# Side-chain swaps in a nanobody against a family 2 glycosyl transferase

The target is a bacterial family 2 glycosyl transferase.

Target sequence: MKSRLSVTVITHNEEANIVDCLESASWANEIVVLDSDSTDRTVLWAKQFTDRVYSVPWHGFGKNKNQAIDEARMEWIFVLDADERITPALRREIQEILKGDGPADGYRVPRRNHFCGRFIRHLGWYPDYSIRLFRKANGRFIEREVHESVEINGSVGTLREPMLHYTYRTISDFVLRMDRYSTLAAQELLKQDKKPHFGELVWRPFFTFLSLYALKKGFLEGRAGYTLAFLYSTYNFLKYYKFRELHEQRAKDGGQPLED

Starting nanobody, numbered sequentially rather than by an antibody scheme: QVQLVETGGGLVQAGGSLRLSCAASGSTYIITATGWFRQAPGKEREFVATINFVEEKTYYADSVKGRFTISRDNGKNMVYLQMHSLKPEDTAIYYCAAEAIYDRLFIYYETYWGQGTQVTVSS

All structures and binding outcomes here are computed predictions, and none has been measured.

## 1. F106V+T111I

The predicted outcome of F106V+T111I is a large loss of binding. In the starting design, Phe106 of CDR3 sits among the target's Phe174, Tyr181, Tyr232 and Tyr235, while the binder's Thr111 rests against target Phe61 and Glu148. The variant has no reliable pose. Valine is probably too small for that aromatic pocket, though the second swap may contribute.

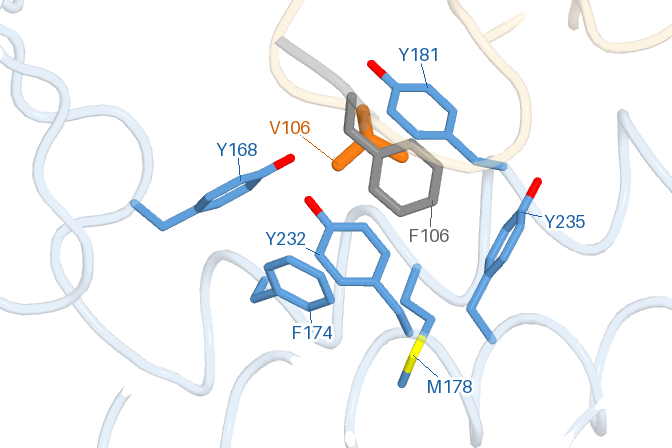
F106V near target Phe174, Tyr181, Tyr232 and Tyr235, with the old side chain gray, the new one orange and target residues blue. Only one of the repeated predictions is pictured each time, with dashes for its possible hydrogen bonds; a bond that most other predictions lack is treated as absent in the text.

## 2. E99T+Y112L

For E99T+Y112L, the computation gives weaker binding than the starting design. Glu99 in CDR3 lies against target Phe61 and hydrogen-bonds to its backbone, whereas the shorter threonine only grazes target Val146. Leucine at 112 loses the tyrosine's contact with that same valine. The pose shifts, and the binder's Phe37 and Thr50 also leave Phe61, suggesting that the grip around this ring matters.

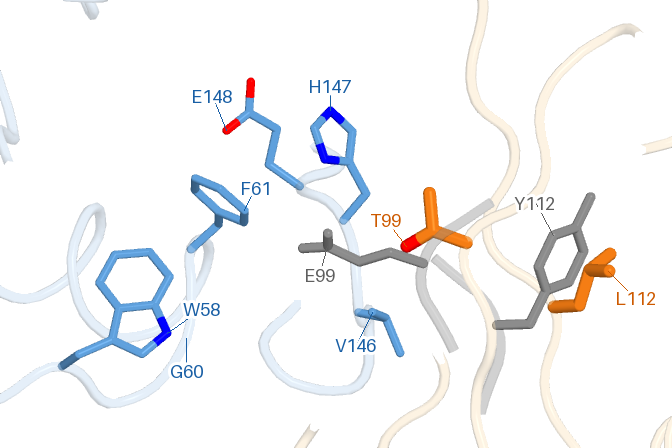
E99T+Y112L near target Phe61, Val146 and His147.

## 3. V54Q+Y59V

With V54Q+Y59V in place, the binder is predicted to fall far below the starting design. These CDR2 swaps put a polar side chain where Val54 meets target Arg180 and remove the ring that Tyr59 lays against target Trp58. No dependable pose emerges, and either change could be responsible.

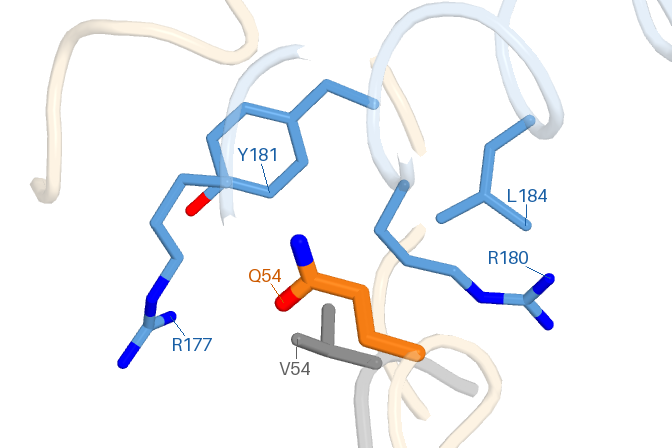
V54Q, laid onto the earlier design's pose, near target Arg177, Arg180 and Leu184.

## 4. G26D+D103P

The binder carrying G26D+D103P is expected to bind far more weakly. Gly26 in CDR1 has no stable contact, but Asp103 in CDR3 hydrogen-bonds to target Tyr235 and forms a salt bridge with Lys239. Proline can do neither and constrains the backbone, while replacing glycine may also strain CDR1. The model cannot place this variant with confidence.

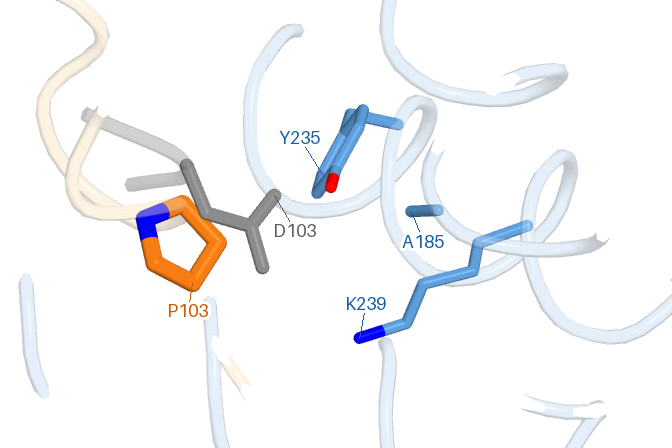
D103P near target Ala185, Tyr235 and Lys239.

## 5. F106Y+I107L

Variant F106Y+I107L is modelled as a much looser binder, with no trustworthy pose. Both CDR3 swaps look conservative. However, tyrosine brings a hydroxyl into the aromatic pocket occupied by Phe106, and leucine moves the branch point of Ile107, which fits against target Trp125 and Thr167. One or both sites may be sensitive to exact shape.

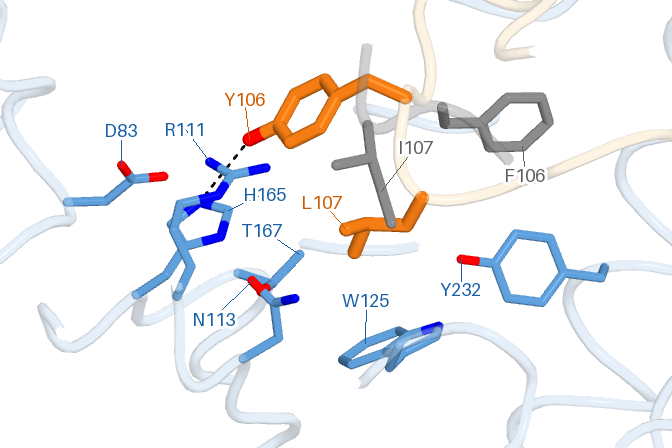
F106Y+I107L near target Trp125, Thr167 and Tyr232.

## 6. I30Y+R104S

When I30Y+R104S is applied, predicted binding weakens sharply. Ile30 in CDR1 nestles against the target's helical Tyr181, Leu184 and Ala185, while Arg104 in CDR3 only brushes target Tyr232. The variant finds no convincing pose. Crowding by the new tyrosine is plausible, although the arginine could matter to the loop itself.

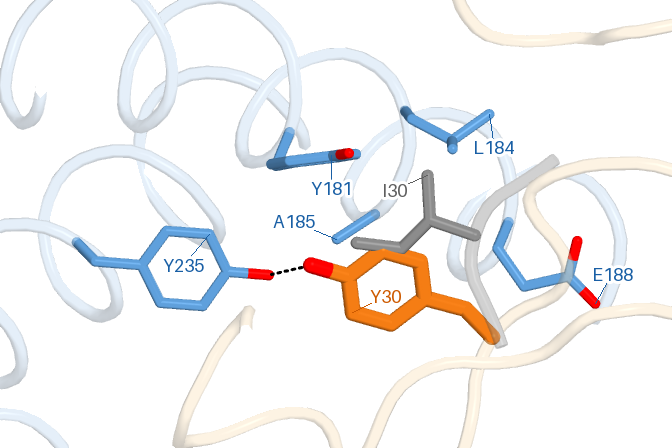
I30Y near target Tyr181, Leu184 and Ala185.

## 7. Y108H

The predicted outcome of Y108H is a gain in binding, making this the best design so far. Tyr108 in CDR3 leans on target Asp128, whereas the smaller histidine only skims that residue and target Arg111. Elsewhere, CDR2 picks up contacts with target His59 and Gly60, including a hydrogen bond from the binder's Asn52, while some framework contacts disappear. The local contacts do not explain the gain, which may come from a small reseating of the binder.

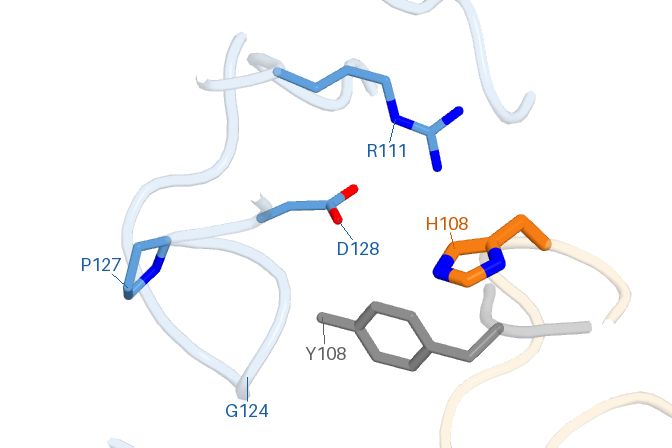
Y108H near target Arg111 and Asp128.

## 8. Y59V+D103L

Computed binding for Y59V+D103L is far weaker than for the best design so far, and the pose is unresolved. The binder's Tyr59 now covers target Trp58, His59 and Gly60, a surface valine is unlikely to span. Leucine at 103 cannot reproduce the aspartate's bonds to target Tyr235 and Lys239. Both positions have now appeared in two losing pairs, but neither has been changed alone.

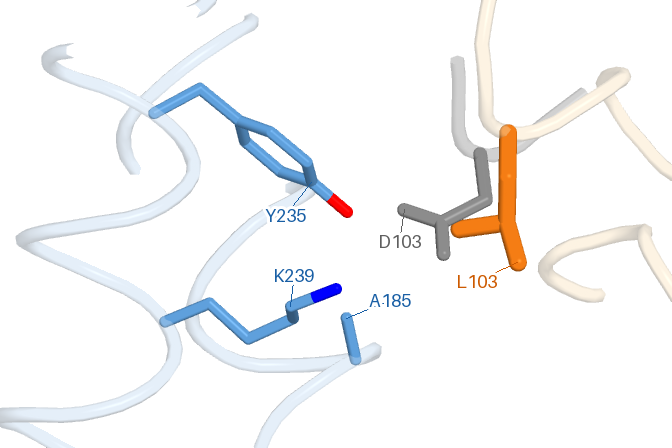
D103L near target Ala185, Tyr235 and Lys239.

## 9. I107P+Y112R

With I107P+Y112R in place, the modelled binder falls well short of the best design so far. In CDR3, Ile107 contacts target Trp125 and Tyr112 contacts target His147. Proline restricts the loop, and arginine trades a ring for a flexible, charged chain. Either could explain why no credible pose remains.

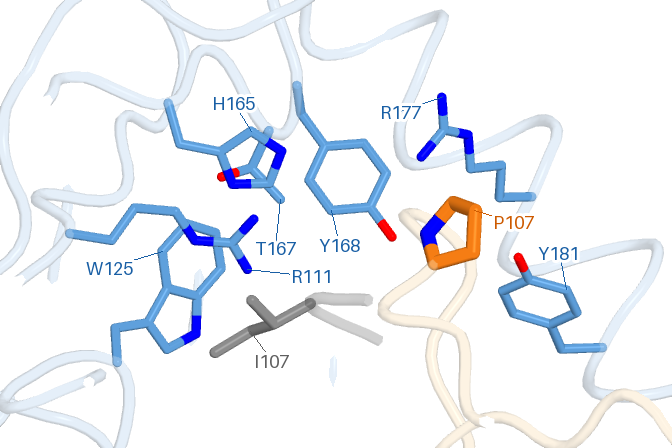
I107P, laid onto the earlier design's pose, near target Trp125, His165 and Thr167.

## 10. V54F+L105F

The binder carrying V54F+L105F is predicted to do much worse than the best design so far. Val54 sits against target Arg180, while Leu105 in CDR3 touches target Trp125 and bonds through its backbone to Tyr232. With two added rings there is no reliable pose, perhaps because at least one site lacks room.

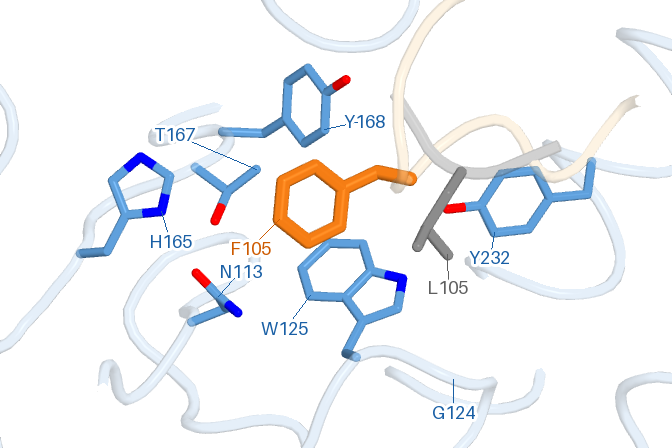
L105F near target Trp125, Tyr168 and Tyr232.

## 11. L105T+E110H

Variant L105T+E110H is computed to bind more tightly and becomes the best design so far. Threonine at 105 keeps the backbone bond to target Tyr232 but gives up leucine's packing against Trp125. Histidine at 110, also in CDR3, removes a negative charge and meets target His147 as lightly as glutamate does.

The binder's Phe106 now reaches target Met178, its Ile107 reaches target Asn113, and its Arg72 hydrogen-bonds to target Gln187. Some contacts are lost, including the bond from binder Asp103 to target Tyr235. The loop may be settling into a better fit, but neither swap can take the credit alone.

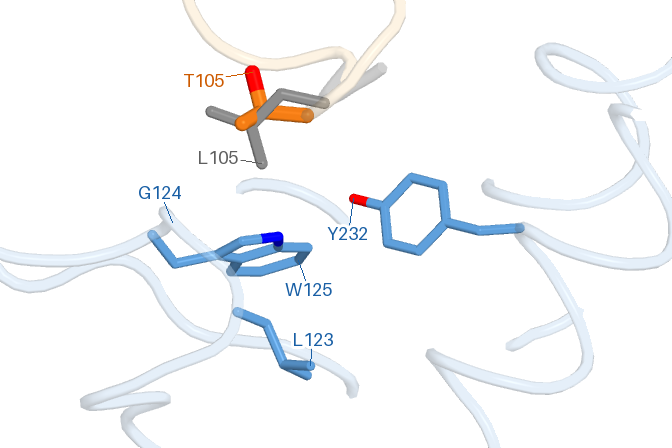
L105T near target Trp125 and Tyr232.

## 12. F53Y+I107S

When F53Y+I107S is applied, binding is expected to weaken greatly. Phe53 in CDR2 lies against target Leu184 and makes a backbone bond to Arg180, whereas tyrosine retains only a glancing touch on Leu184. Serine at 107 abandons isoleucine's packing against target Asn113, Trp125 and Thr167 for faint contacts nearby. The binder also loses the salt bridge from its Glu56 to target Arg180 and the bond from its Thr105 to target Tyr232. Both swaps add polarity at packed positions, which may loosen both loops.

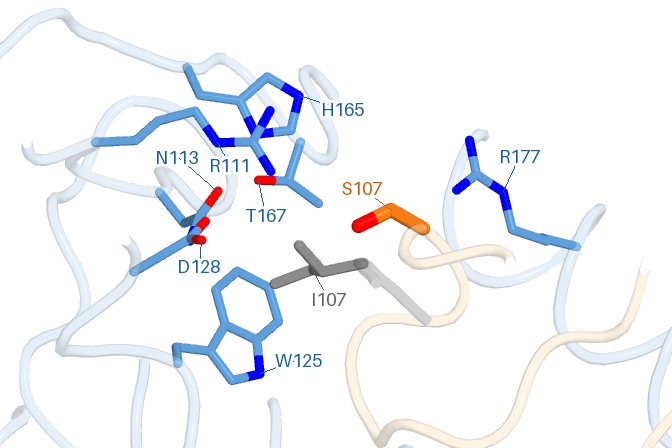
I107S near target Asn113, Trp125 and Thr167.

## 13. T34V+D103E

The predicted outcome of T34V+D103E is a gain in binding, and this becomes the best design so far. Position 34 in CDR1 hardly touches target Phe61 as either threonine or valine. Asp103 has by now drifted to the limit of contact with target Tyr235 and Lys239, and glutamate restores the hydrogen bond, packing and salt bridge. The binder's framework Trp113 also gains contacts with target Phe61, Arg144 and Glu145. The same charge on a longer arm is an attractive explanation, though the valine may help too.

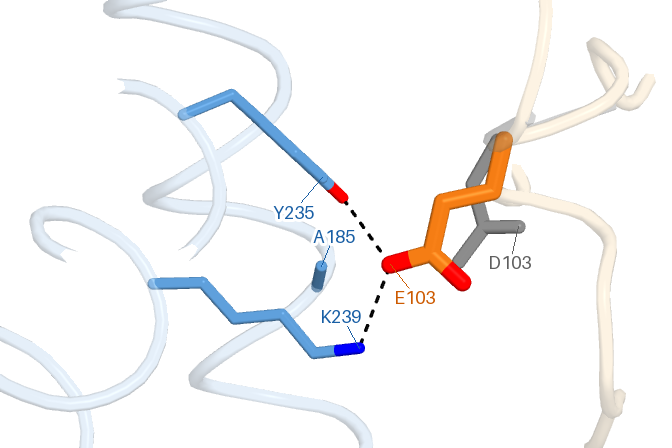
D103E near target Ala185, Tyr235 and Lys239.

## 14. Y109L

Computed binding for Y109L is about the same as for the best design so far, so the swap is not kept. Tyr109 in CDR3 hydrogen-bonds to target Tyr181, while leucine makes no lasting contact. The bond from binder Trp113 to the backbone of target Arg144 also goes. Apparently neither bond is essential here.

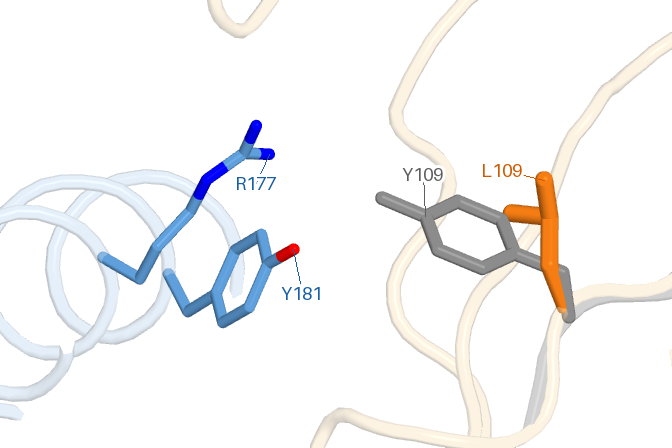
Y109L near target Arg177 and Tyr181.

## 15. E56Q

With E56Q in place, the binder is predicted to roughly match the best design so far, and glutamate stays. In CDR2, glutamine replaces the salt bridge to target Arg180 with a hydrogen bond and still lies against that side chain. A few contacts with the target loop from Glu143 to His147 drop away. A neutral polar partner seems sufficient for this arginine.

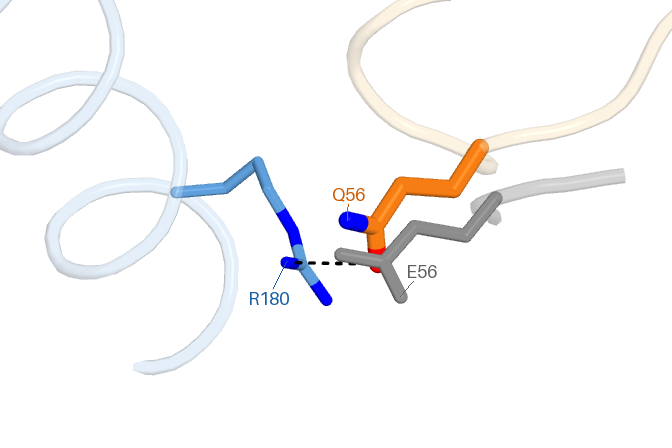
E56Q beside target Arg180.

## What this target wants from a binder

The overall best design is variant 13, which carries T34V+D103E+L105T+Y108H+E110H. It has a confidently modelled interface and is predicted to bind far better than the start.

Final sequence: QVQLVETGGGLVQAGGSLRLSCAASGSTYIITAVGWFRQAPGKEREFVATINFVEEKTYYADSVKGRFTISRDNGKNMVYLQMHSLKPEDTAIYYCAAEAIYERTFIHYHTYWGQGTQVTVSS

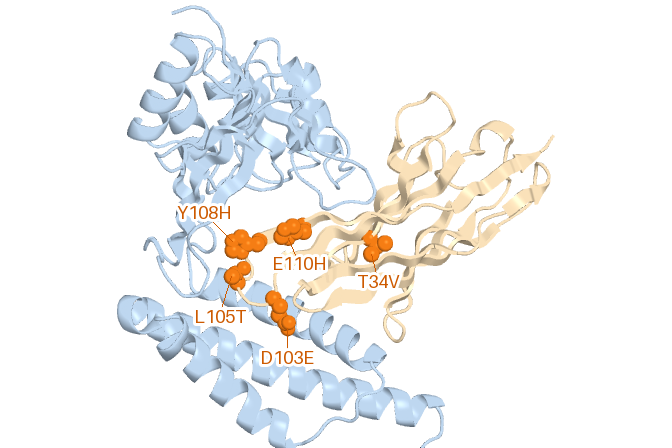
The whole final complex, with the target pale blue, the binder pale orange and side chains that differ from the start as orange spheres.

The predictions favor a CDR3 fitted closely to the target's aromatic residues. Binder Phe106 fills the pocket lined by Tyr168, Phe174, Met178, Tyr181, Tyr232 and Tyr235, with binder Ile107 against target Asn113 and Trp125. Position 105 accepts a compact threonine, which touches Trp125 again in the final model. Position 103 appears to want an acid long enough to reach target Tyr235 and Lys239, and histidine is preferred to tyrosine at 108.

Around target Phe61, the models favor keeping the binder's Phe37, Thr50, Glu99 and Trp113, with its Tyr59 on target Trp58 and its Tyr112 on target His147. Hydrophobic side chains at binder positions 30, 53 and 54 cover the helix running through target Arg180, Tyr181 and Leu184. Position 56 accepts an acid or an amide, and 109 tolerates leucine.

The predictions argue against prolines in CDR3, larger rings at 30, 54 or 105, added polarity at 53, 54, 106 or 107, and shrinking 59 or 106. These warnings all come from paired swaps, so they are firmer for the combinations than for any single position.